User: How can a binder grip a helical surface where aromatic rings sit among positively charged arginines? The target is an RNA polymerase sigma-70 region 2 domain-containing protein from Nocardia panacis.

Target: MAGMESARRGGGRIARERATVDERLRRLLRAAGAGDRAAFRRFYRMTAPRAYGLALRISNDRAVAEEVTREVYLRMWSAARQSAVDGAAEWGGPMGWVIALTHRAAIERLRDAAEFGCGSGHSISDPAEWPGARTGDRAILGPIYFGGRTYREAAQRLSLPVAVVRARLVAVLSGLAGECADG

Starting 66-residue minibinder: SMSEEEYIETKERLSEAIKNGESLEEIKKKFSKSELNEVHVRLMENGDDDDSITDAIMDIWLDDAQ

Predicted structure:
Amino acid sequence: MAGMESARRGGGRIARERATVDERLRRLLRAAGAGDRAAFRRFYRMTAPRAYGLALRISNDRAVAEEVTREVYLRMWSAARQSAVDGAAEWGGPMGWVIALTHRAAIERLRDAAEFGCGSGHSISDPAEWPGARTGDRAILGPIYFGGRTYREAAQRLSLPVAVVRARLVAVLSGLAGECADG
Amino acid sequence: SMSEEEYIETKERLSEAIKNGESLEEIKKKFSKSELNEVHVRLMENGDDDDSITDAIMDIWLDDAQ
């Protein structure tokens, strides 16, 4: 087998790996819904570094990021046990759902902290520009990590569908997770 | 927060307890919540994969939520 054929399949192999991972995550959530804790632990292991990393970037606080991570996975366990995992479909799959829940929980904590400071007047700074973000992604992500805004609020500000905002954040975070793995 | 040396020592102690088959209740008595949280956070930050420690943390979270 010539290496030329293998090199050309590199892009297709990565796409198949993503699809395989996503299908495995769906199976793990279904098993968790049936009470299979081992399946849920594997789901956690496969996804938690991305959730923690997102929460840490939003909050800039290790303790908050840990609390957000715990809250998200307890919510997902409860939802799976109640056959209420519609959020996974709504957010384009299990990884999208993890990211959406994590983002919401982190934003809620930022807003709660601002409430003690000066009510709704707390200035949640526009986040630092994502490394490697494309110009179009900057338009979505530039007041974003959404500057303390939810997906819906960011979508309204940018006059974009929520699904577009979600898909771009998921793509950026998936790429950043790969880049951060190199150090 | 926990020093690098304290992290390595605590991680090794926790790993040994799990390997020896200690129950979640025994682990919770031997390690403070702060120690468990810090080891867990450090694993995620460093990219250190330790499935047994991660699984134990998840089991503790699930038990505590019941």

Expert: It has to cover nonpolar surface while leaving the charges access to partners or water. This binder approaches with helices 3 and 4. All structures and effects described here are computed predictions, not measurements.

User: Binder Trp61, in helix 4, rests against target Tyr44 and Arg70. Predict the consequence of p.Trp61Tyr for target engagement.

Expert: Probably much weaker engagement than the start, with no reliable binding arrangement. Tyrosine may be too small to replace the double ring.

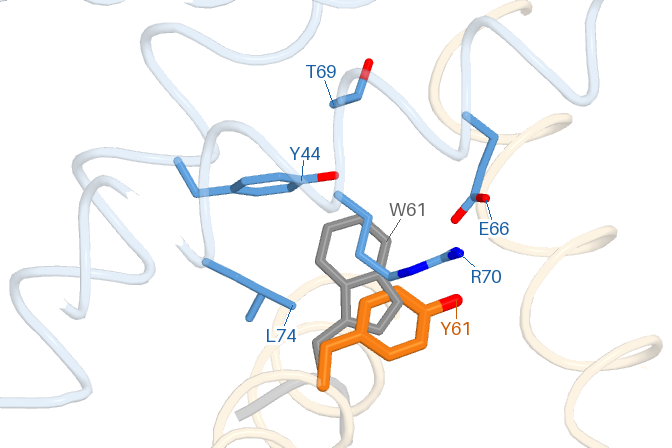
Binder p.Trp61Tyr near target Tyr44 and Arg70, with the old side chain gray, the new orange and target residues blue. The close-ups each come from a single predicted structure, whose polar contacts are dashed; some don't hold up in repeat predictions, and the text doesn't count them.

User: Binder Met44, in helix 3, touches target Ala48 and Tyr52. Would p.Met44Leu be a step backward?

Expert: No, a predicted step forward, making this the running best. Leucine keeps both contacts and adds target Pro49, suggesting its branched shape suits this nonpolar patch.

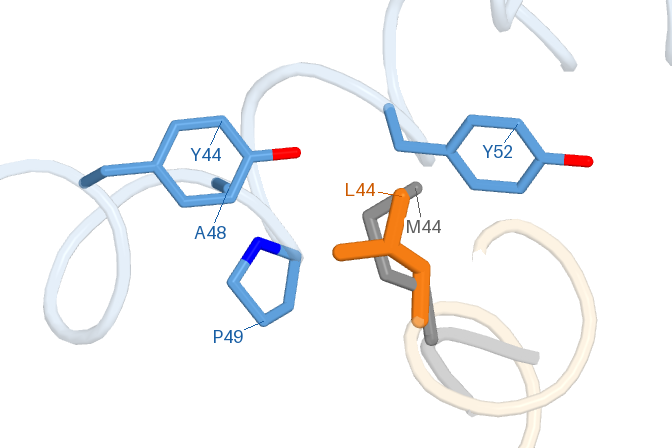
Binder p.Met44Leu beside target Ala48, Pro49 and Tyr52.

User: I'm thinking about p.Leu44Trp with p.Trp61Asp, at those same two patches. Worth it?

Expert: Probably not; binding is predicted to fall sharply, with no dependable placement. Crowding at binder position 44 or lost ring packing at 61 could be responsible.

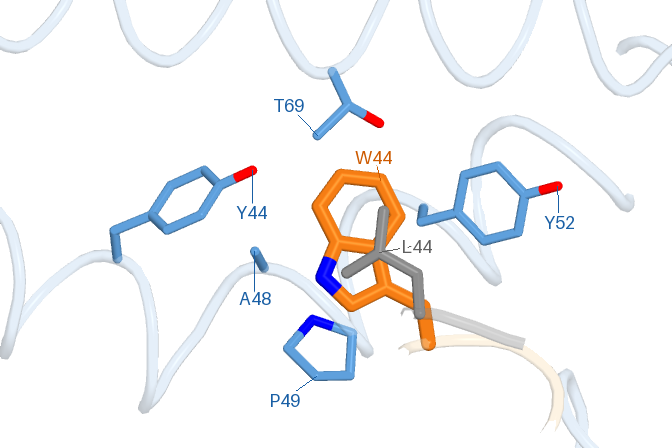
Binder p.Leu44Trp beside target Ala48, Pro49 and Tyr52.

User: Binder Glu38, in helix 3, forms a salt bridge with target Arg62. Does the p.Glu38Gln variant show enhanced affinity over the running best?

Expert: No, predicted affinity is diminished. Glutamine is similar in size but neutral and finds no lasting contact, so the charge probably matters.

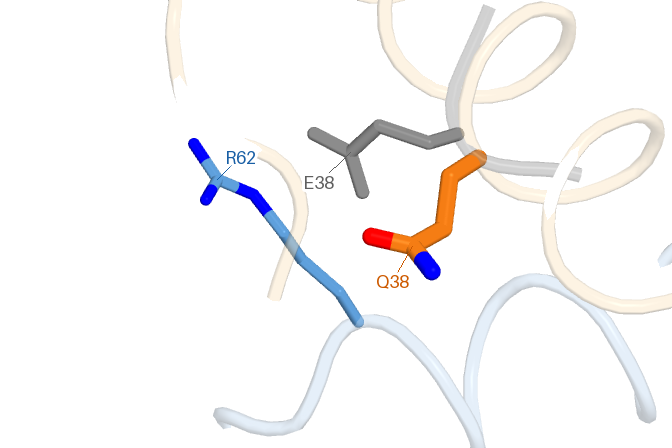
Binder p.Glu38Gln near target Arg62.

User: Predict the consequence of combining p.Glu38Tyr, at that salt bridge, with p.Trp61Tyr, by target Tyr44 and Arg70.

Expert: Probably far weaker engagement. No convincing complex emerges, as with p.Trp61Tyr alone, so the other replacement's effect is unclear.

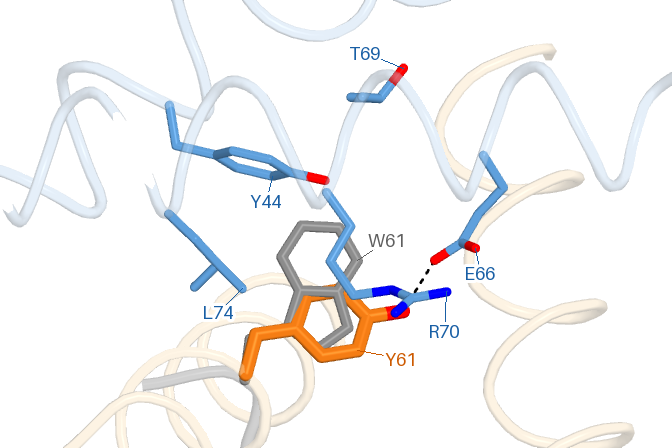
Binder p.Trp61Tyr near target Tyr44, Glu66 and Arg70.

User: In helix 4, binder Asp51 pairs with target Arg45, and binder Ala65 touches target Leu74. Would p.Asp51Leu with p.Ala65Gly be a step backward?

Expert: Yes, predicted binding worsens greatly. Leucine meets the arginine without a salt bridge, and glycine only grazes target Arg70 and Leu74. Lost charge, reduced packing or a floppier helix could contribute.

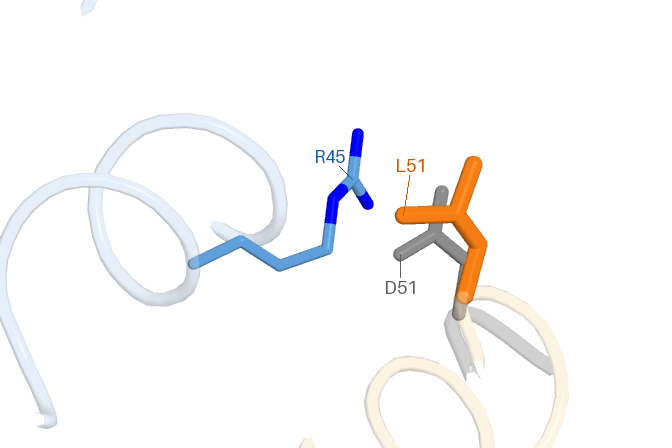
Binder p.Asp51Leu beside target Arg45.

User: Also in helix 4, binder Met58 contacts target Phe40, Arg41 and Tyr44, while binder Asp63 pairs with target Arg37. Is p.Met58Leu with p.Asp63Pro worth it?

Expert: Probably not; a steep fall in binding is predicted. Leucine misses target Phe40. Proline trades the salt bridge for a backbone hydrogen bond and touches target Trp77, while binder Ala65 leaves target Leu74. Proline may distort the helix, though neither replacement is isolated.

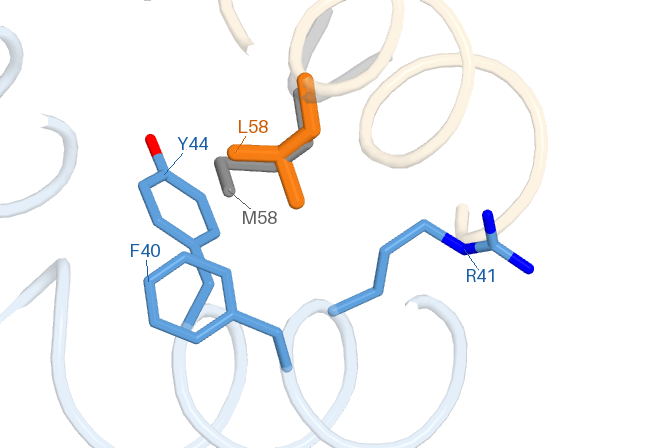
Binder p.Met58Leu among target Phe40, Arg41 and Tyr44.

User: Binder His40, in helix 3, hydrogen-bonds to target Tyr44; binder Asp55, in helix 4, bridges target Arg41 and Arg45. Does p.His40Phe with p.Asp55Glu enhance affinity?

Expert: No, computed affinity is greatly diminished, and the binder's placement is uncertain. Phenylalanine cannot make that hydrogen bond, and the longer glutamate may misplace its charge.

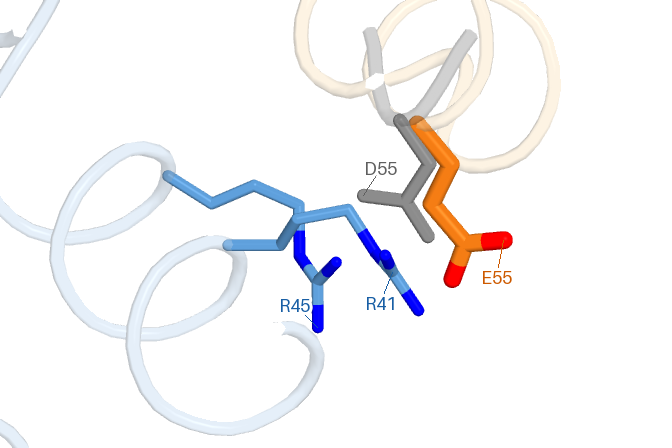
Binder p.Asp55Glu near target Arg41 and Arg45.

User: Binder Leu62, a turn beyond Met58, lies against target Arg37 and Trp77. Predict the consequence of p.Leu62Ile with p.Met58Leu, at the target's Phe40 patch.

Expert: Probably stronger engagement, and both join the running best. Leucine keeps methionine's three partners, while isoleucine adds target Phe40 to its position's contacts. Shared packing around that ring may outweigh a lost salt bridge between binder Asp55 and target Arg41.

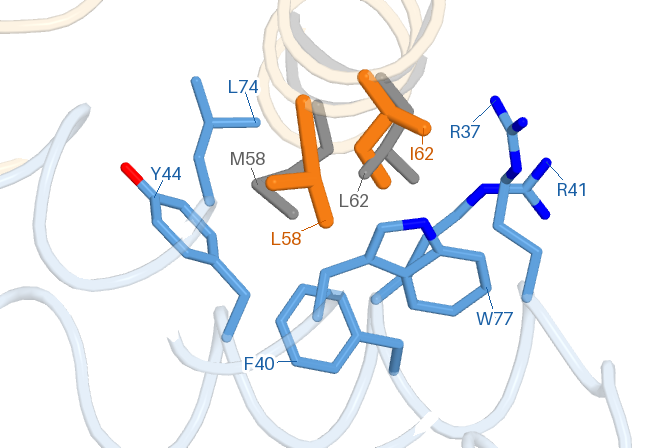
Binder p.Leu62Ile and p.Met58Leu near target Arg37, Phe40, Tyr44 and Trp77.

User: Binder Asn37, in helix 3, now just brushes target Glu66, and binder Asp51 still pairs with target Arg45. Would p.Asn37Tyr with p.Asp51Glu be a step backward?

Expert: No, a modelled step forward, and both carry into the running best. Glutamate preserves the salt bridge. Tyrosine lies along target Arg62, Ala63 and Glu66, hydrogen-bonding to the alanine's backbone, and binder His40 gains a hydrogen bond to target Glu66. The wider contact plausibly helps, but credit belongs to the pair.

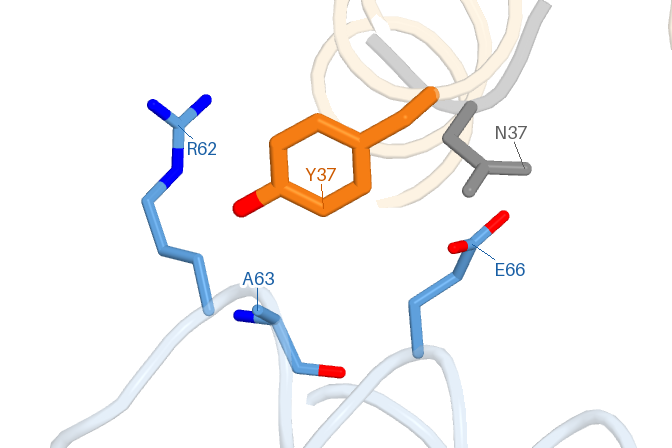
Binder p.Asn37Tyr beside target Arg62, Ala63 and Glu66.

User: Binder Leu58 sits against target Phe40, Arg41 and Tyr44. Is p.Leu58Arg worth it?

Expert: Probably not; predicted binding drops sharply, leaving no trustworthy arrangement. A positive charge likely fares badly in a greasy patch bordered by arginines.

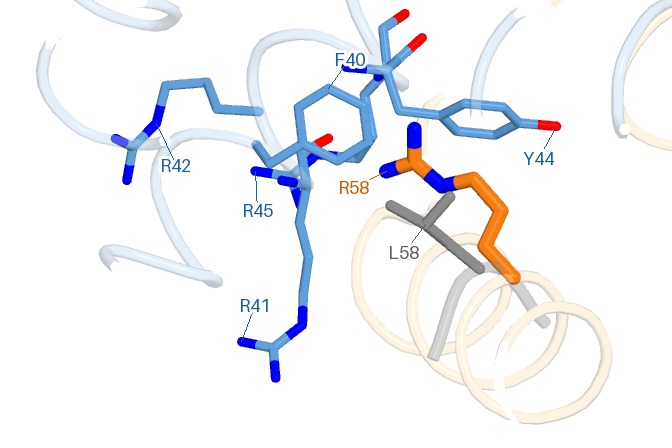
Binder p.Leu58Arg laid onto the earlier design's pose, near target Phe40, Arg41 and Tyr44.

User: At that same patch, does p.Leu58Ala enhance affinity over the running best?

Expert: No, expected affinity is much diminished, without a reliable complex. A lone methyl group probably leaves the rings poorly covered.

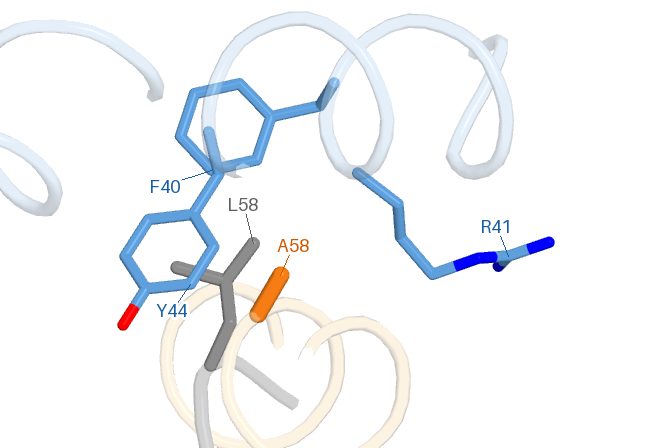
Binder p.Leu58Ala near target Phe40, Arg41 and Tyr44.

User: Binder Val41, in helix 3, touches target Tyr52 and Glu66. Predict the consequence of p.Val41Ala.

Expert: Probably far weaker engagement. Alanine reaches only the tyrosine, likely leaving a gap that a new contact between binder Glu45 and target Leu56 cannot offset.

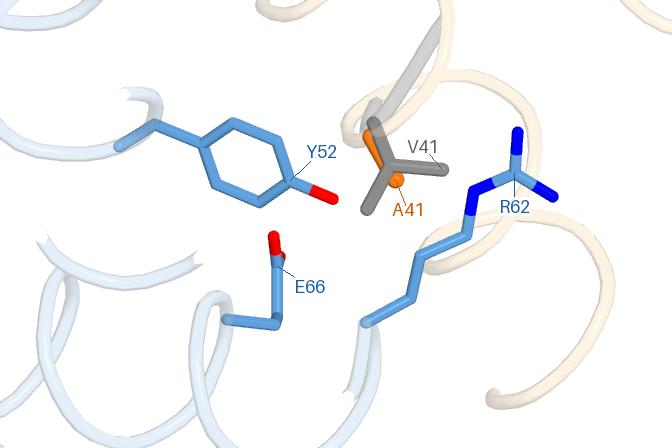
Binder p.Val41Ala near target Tyr52 and Glu66.

User: Binder His40 hydrogen-bonds to target Tyr44 and Glu66. Would p.His40Gln together with p.Val41Ala be a step backward?

Expert: Yes, modelled binding worsens greatly. Alanine keeps both of valine's partners here, but glutamine loses target Glu66, and binder Tyr37 shifts from target Arg62 and Ala63 toward Arg70. Since p.Val41Ala is costly alone, glutamine's share is unclear.

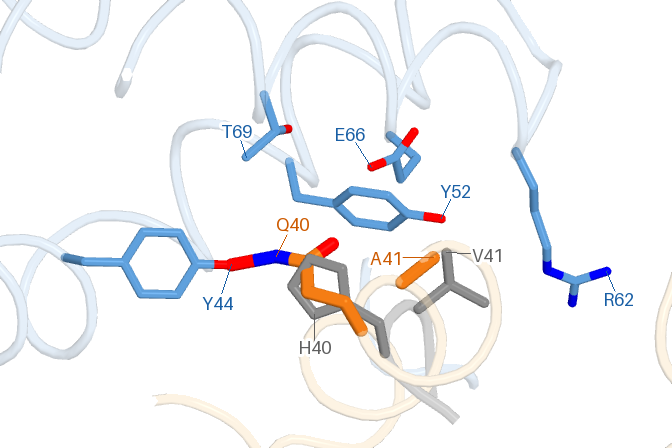
Binder p.Val41Ala and p.His40Gln near target Tyr44, Tyr52 and Glu66.

User: I'm thinking about p.Glu51Phe, at the bridge to target Arg45, with p.Leu58Phe, at the target's Phe40 patch. Worth it?

Expert: Probably not; binding is predicted to fall. Both rings keep their positions' neighbors, but the salt bridge disappears and binder Ile62 loses target Phe40. Either loss could matter.

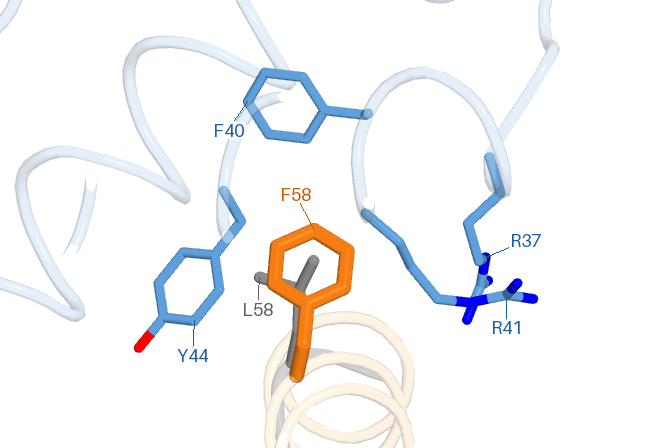
Binder p.Leu58Phe among target Phe40, Arg41 and Tyr44.

User: Does p.Leu58Ile, facing target Phe40, Arg41 and Tyr44, enhance affinity?

Expert: No, predicted affinity is diminished. All three contacts persist, but binder Ile62 again loses target Phe40. Branching nearer the backbone may disturb their shared packing.

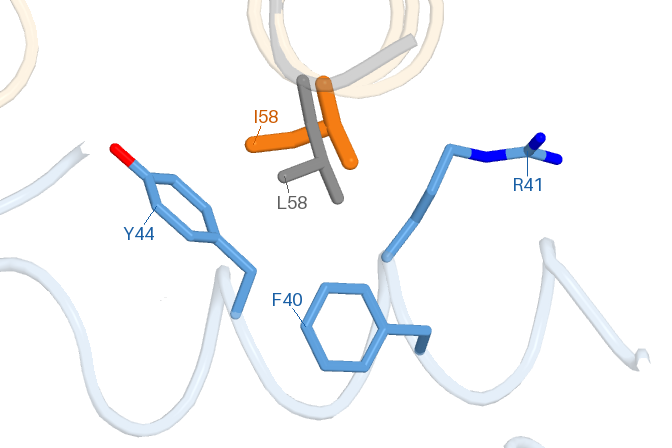
Binder p.Leu58Ile among target Phe40, Arg41 and Tyr44.

User: Binder Glu45, in helix 3, hydrogen-bonds to target Tyr52 and pairs with target Arg62. Predict the consequence of p.Glu45Asn.

Expert: Probably weaker engagement. Asparagine still touches the tyrosine but makes neither polar link, presumably lacking the reach and charge.

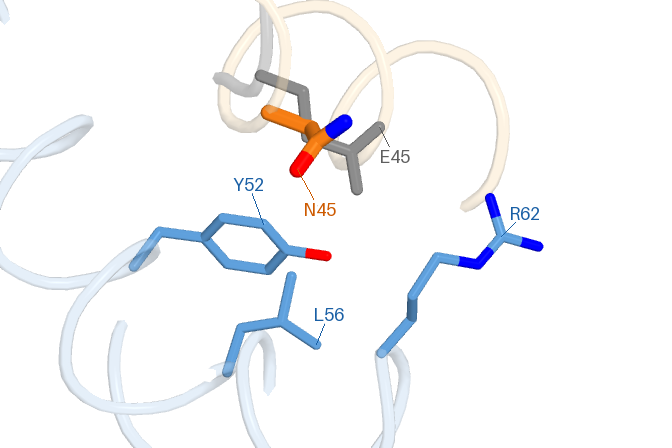
Binder p.Glu45Asn near target Tyr52 and Arg62.

User: Would p.Leu58Met, restoring the original residue against target Phe40, Arg41 and Tyr44, be a step backward?

Expert: Yes, predicted binding worsens greatly. Methionine keeps those partners, while binder Ile62 loses target Phe40. Leucine itself therefore appears important in this setting, though the contacts don't explain why methionine costs more than isoleucine.

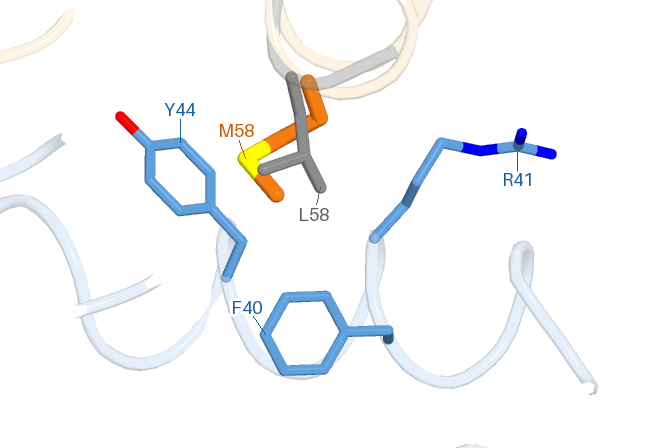
Binder p.Leu58Met among target Phe40, Arg41 and Tyr44.

User: Which design is best overall, and what does this target want?

Expert: The best carries p.Asn37Tyr, p.Met44Leu, p.Asp51Glu, p.Met58Leu and p.Leu62Ile. It is predicted to bind far better than the start, with a confidently modelled interface.

Its sequence: SMSEEEYIETKERLSEAIKNGESLEEIKKKFSKSELYEVHVRLLENGDDDESITDAILDIWIDDAQ

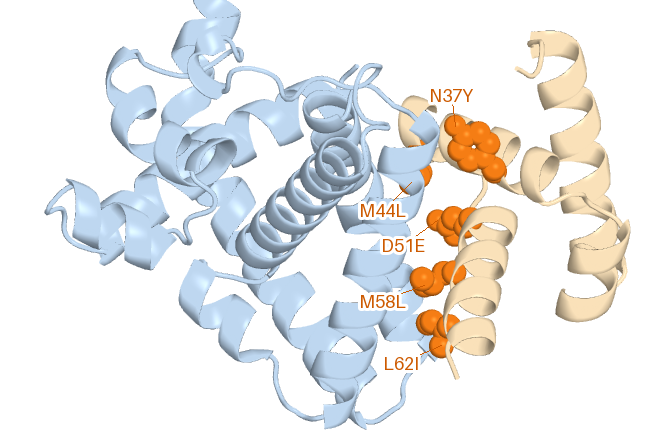
The whole final complex, with the target pale blue, the binder pale orange and side chains that differ from the start as orange spheres.

The predictions favor a closely fitted nonpolar core: binder Val41 and Leu44 around target Tyr52, binder Leu58 and Ile62 sharing target Phe40, and binder Trp61 across target Tyr44 and Arg70.

Around it, they favor acids facing arginines: binder Glu45 by target Arg62, and binder Glu51, Asp55, Asp59 and Asp63 along target Arg45, Arg41 and Arg37, although those four are never tested singly. Binder Glu38 is preferred to glutamine, even though its salt bridge is absent from the final model. Binder Tyr37 and His40 supply rings that also hydrogen-bond, with support only from paired replacements.

The predictions argue against shrinking binder Val41 or Trp61, neutralizing the acids near target Arg62, or replacing binder Leu58, even with a similar side chain. More tentatively, they disfavor proline or glycine near the end of helix 4.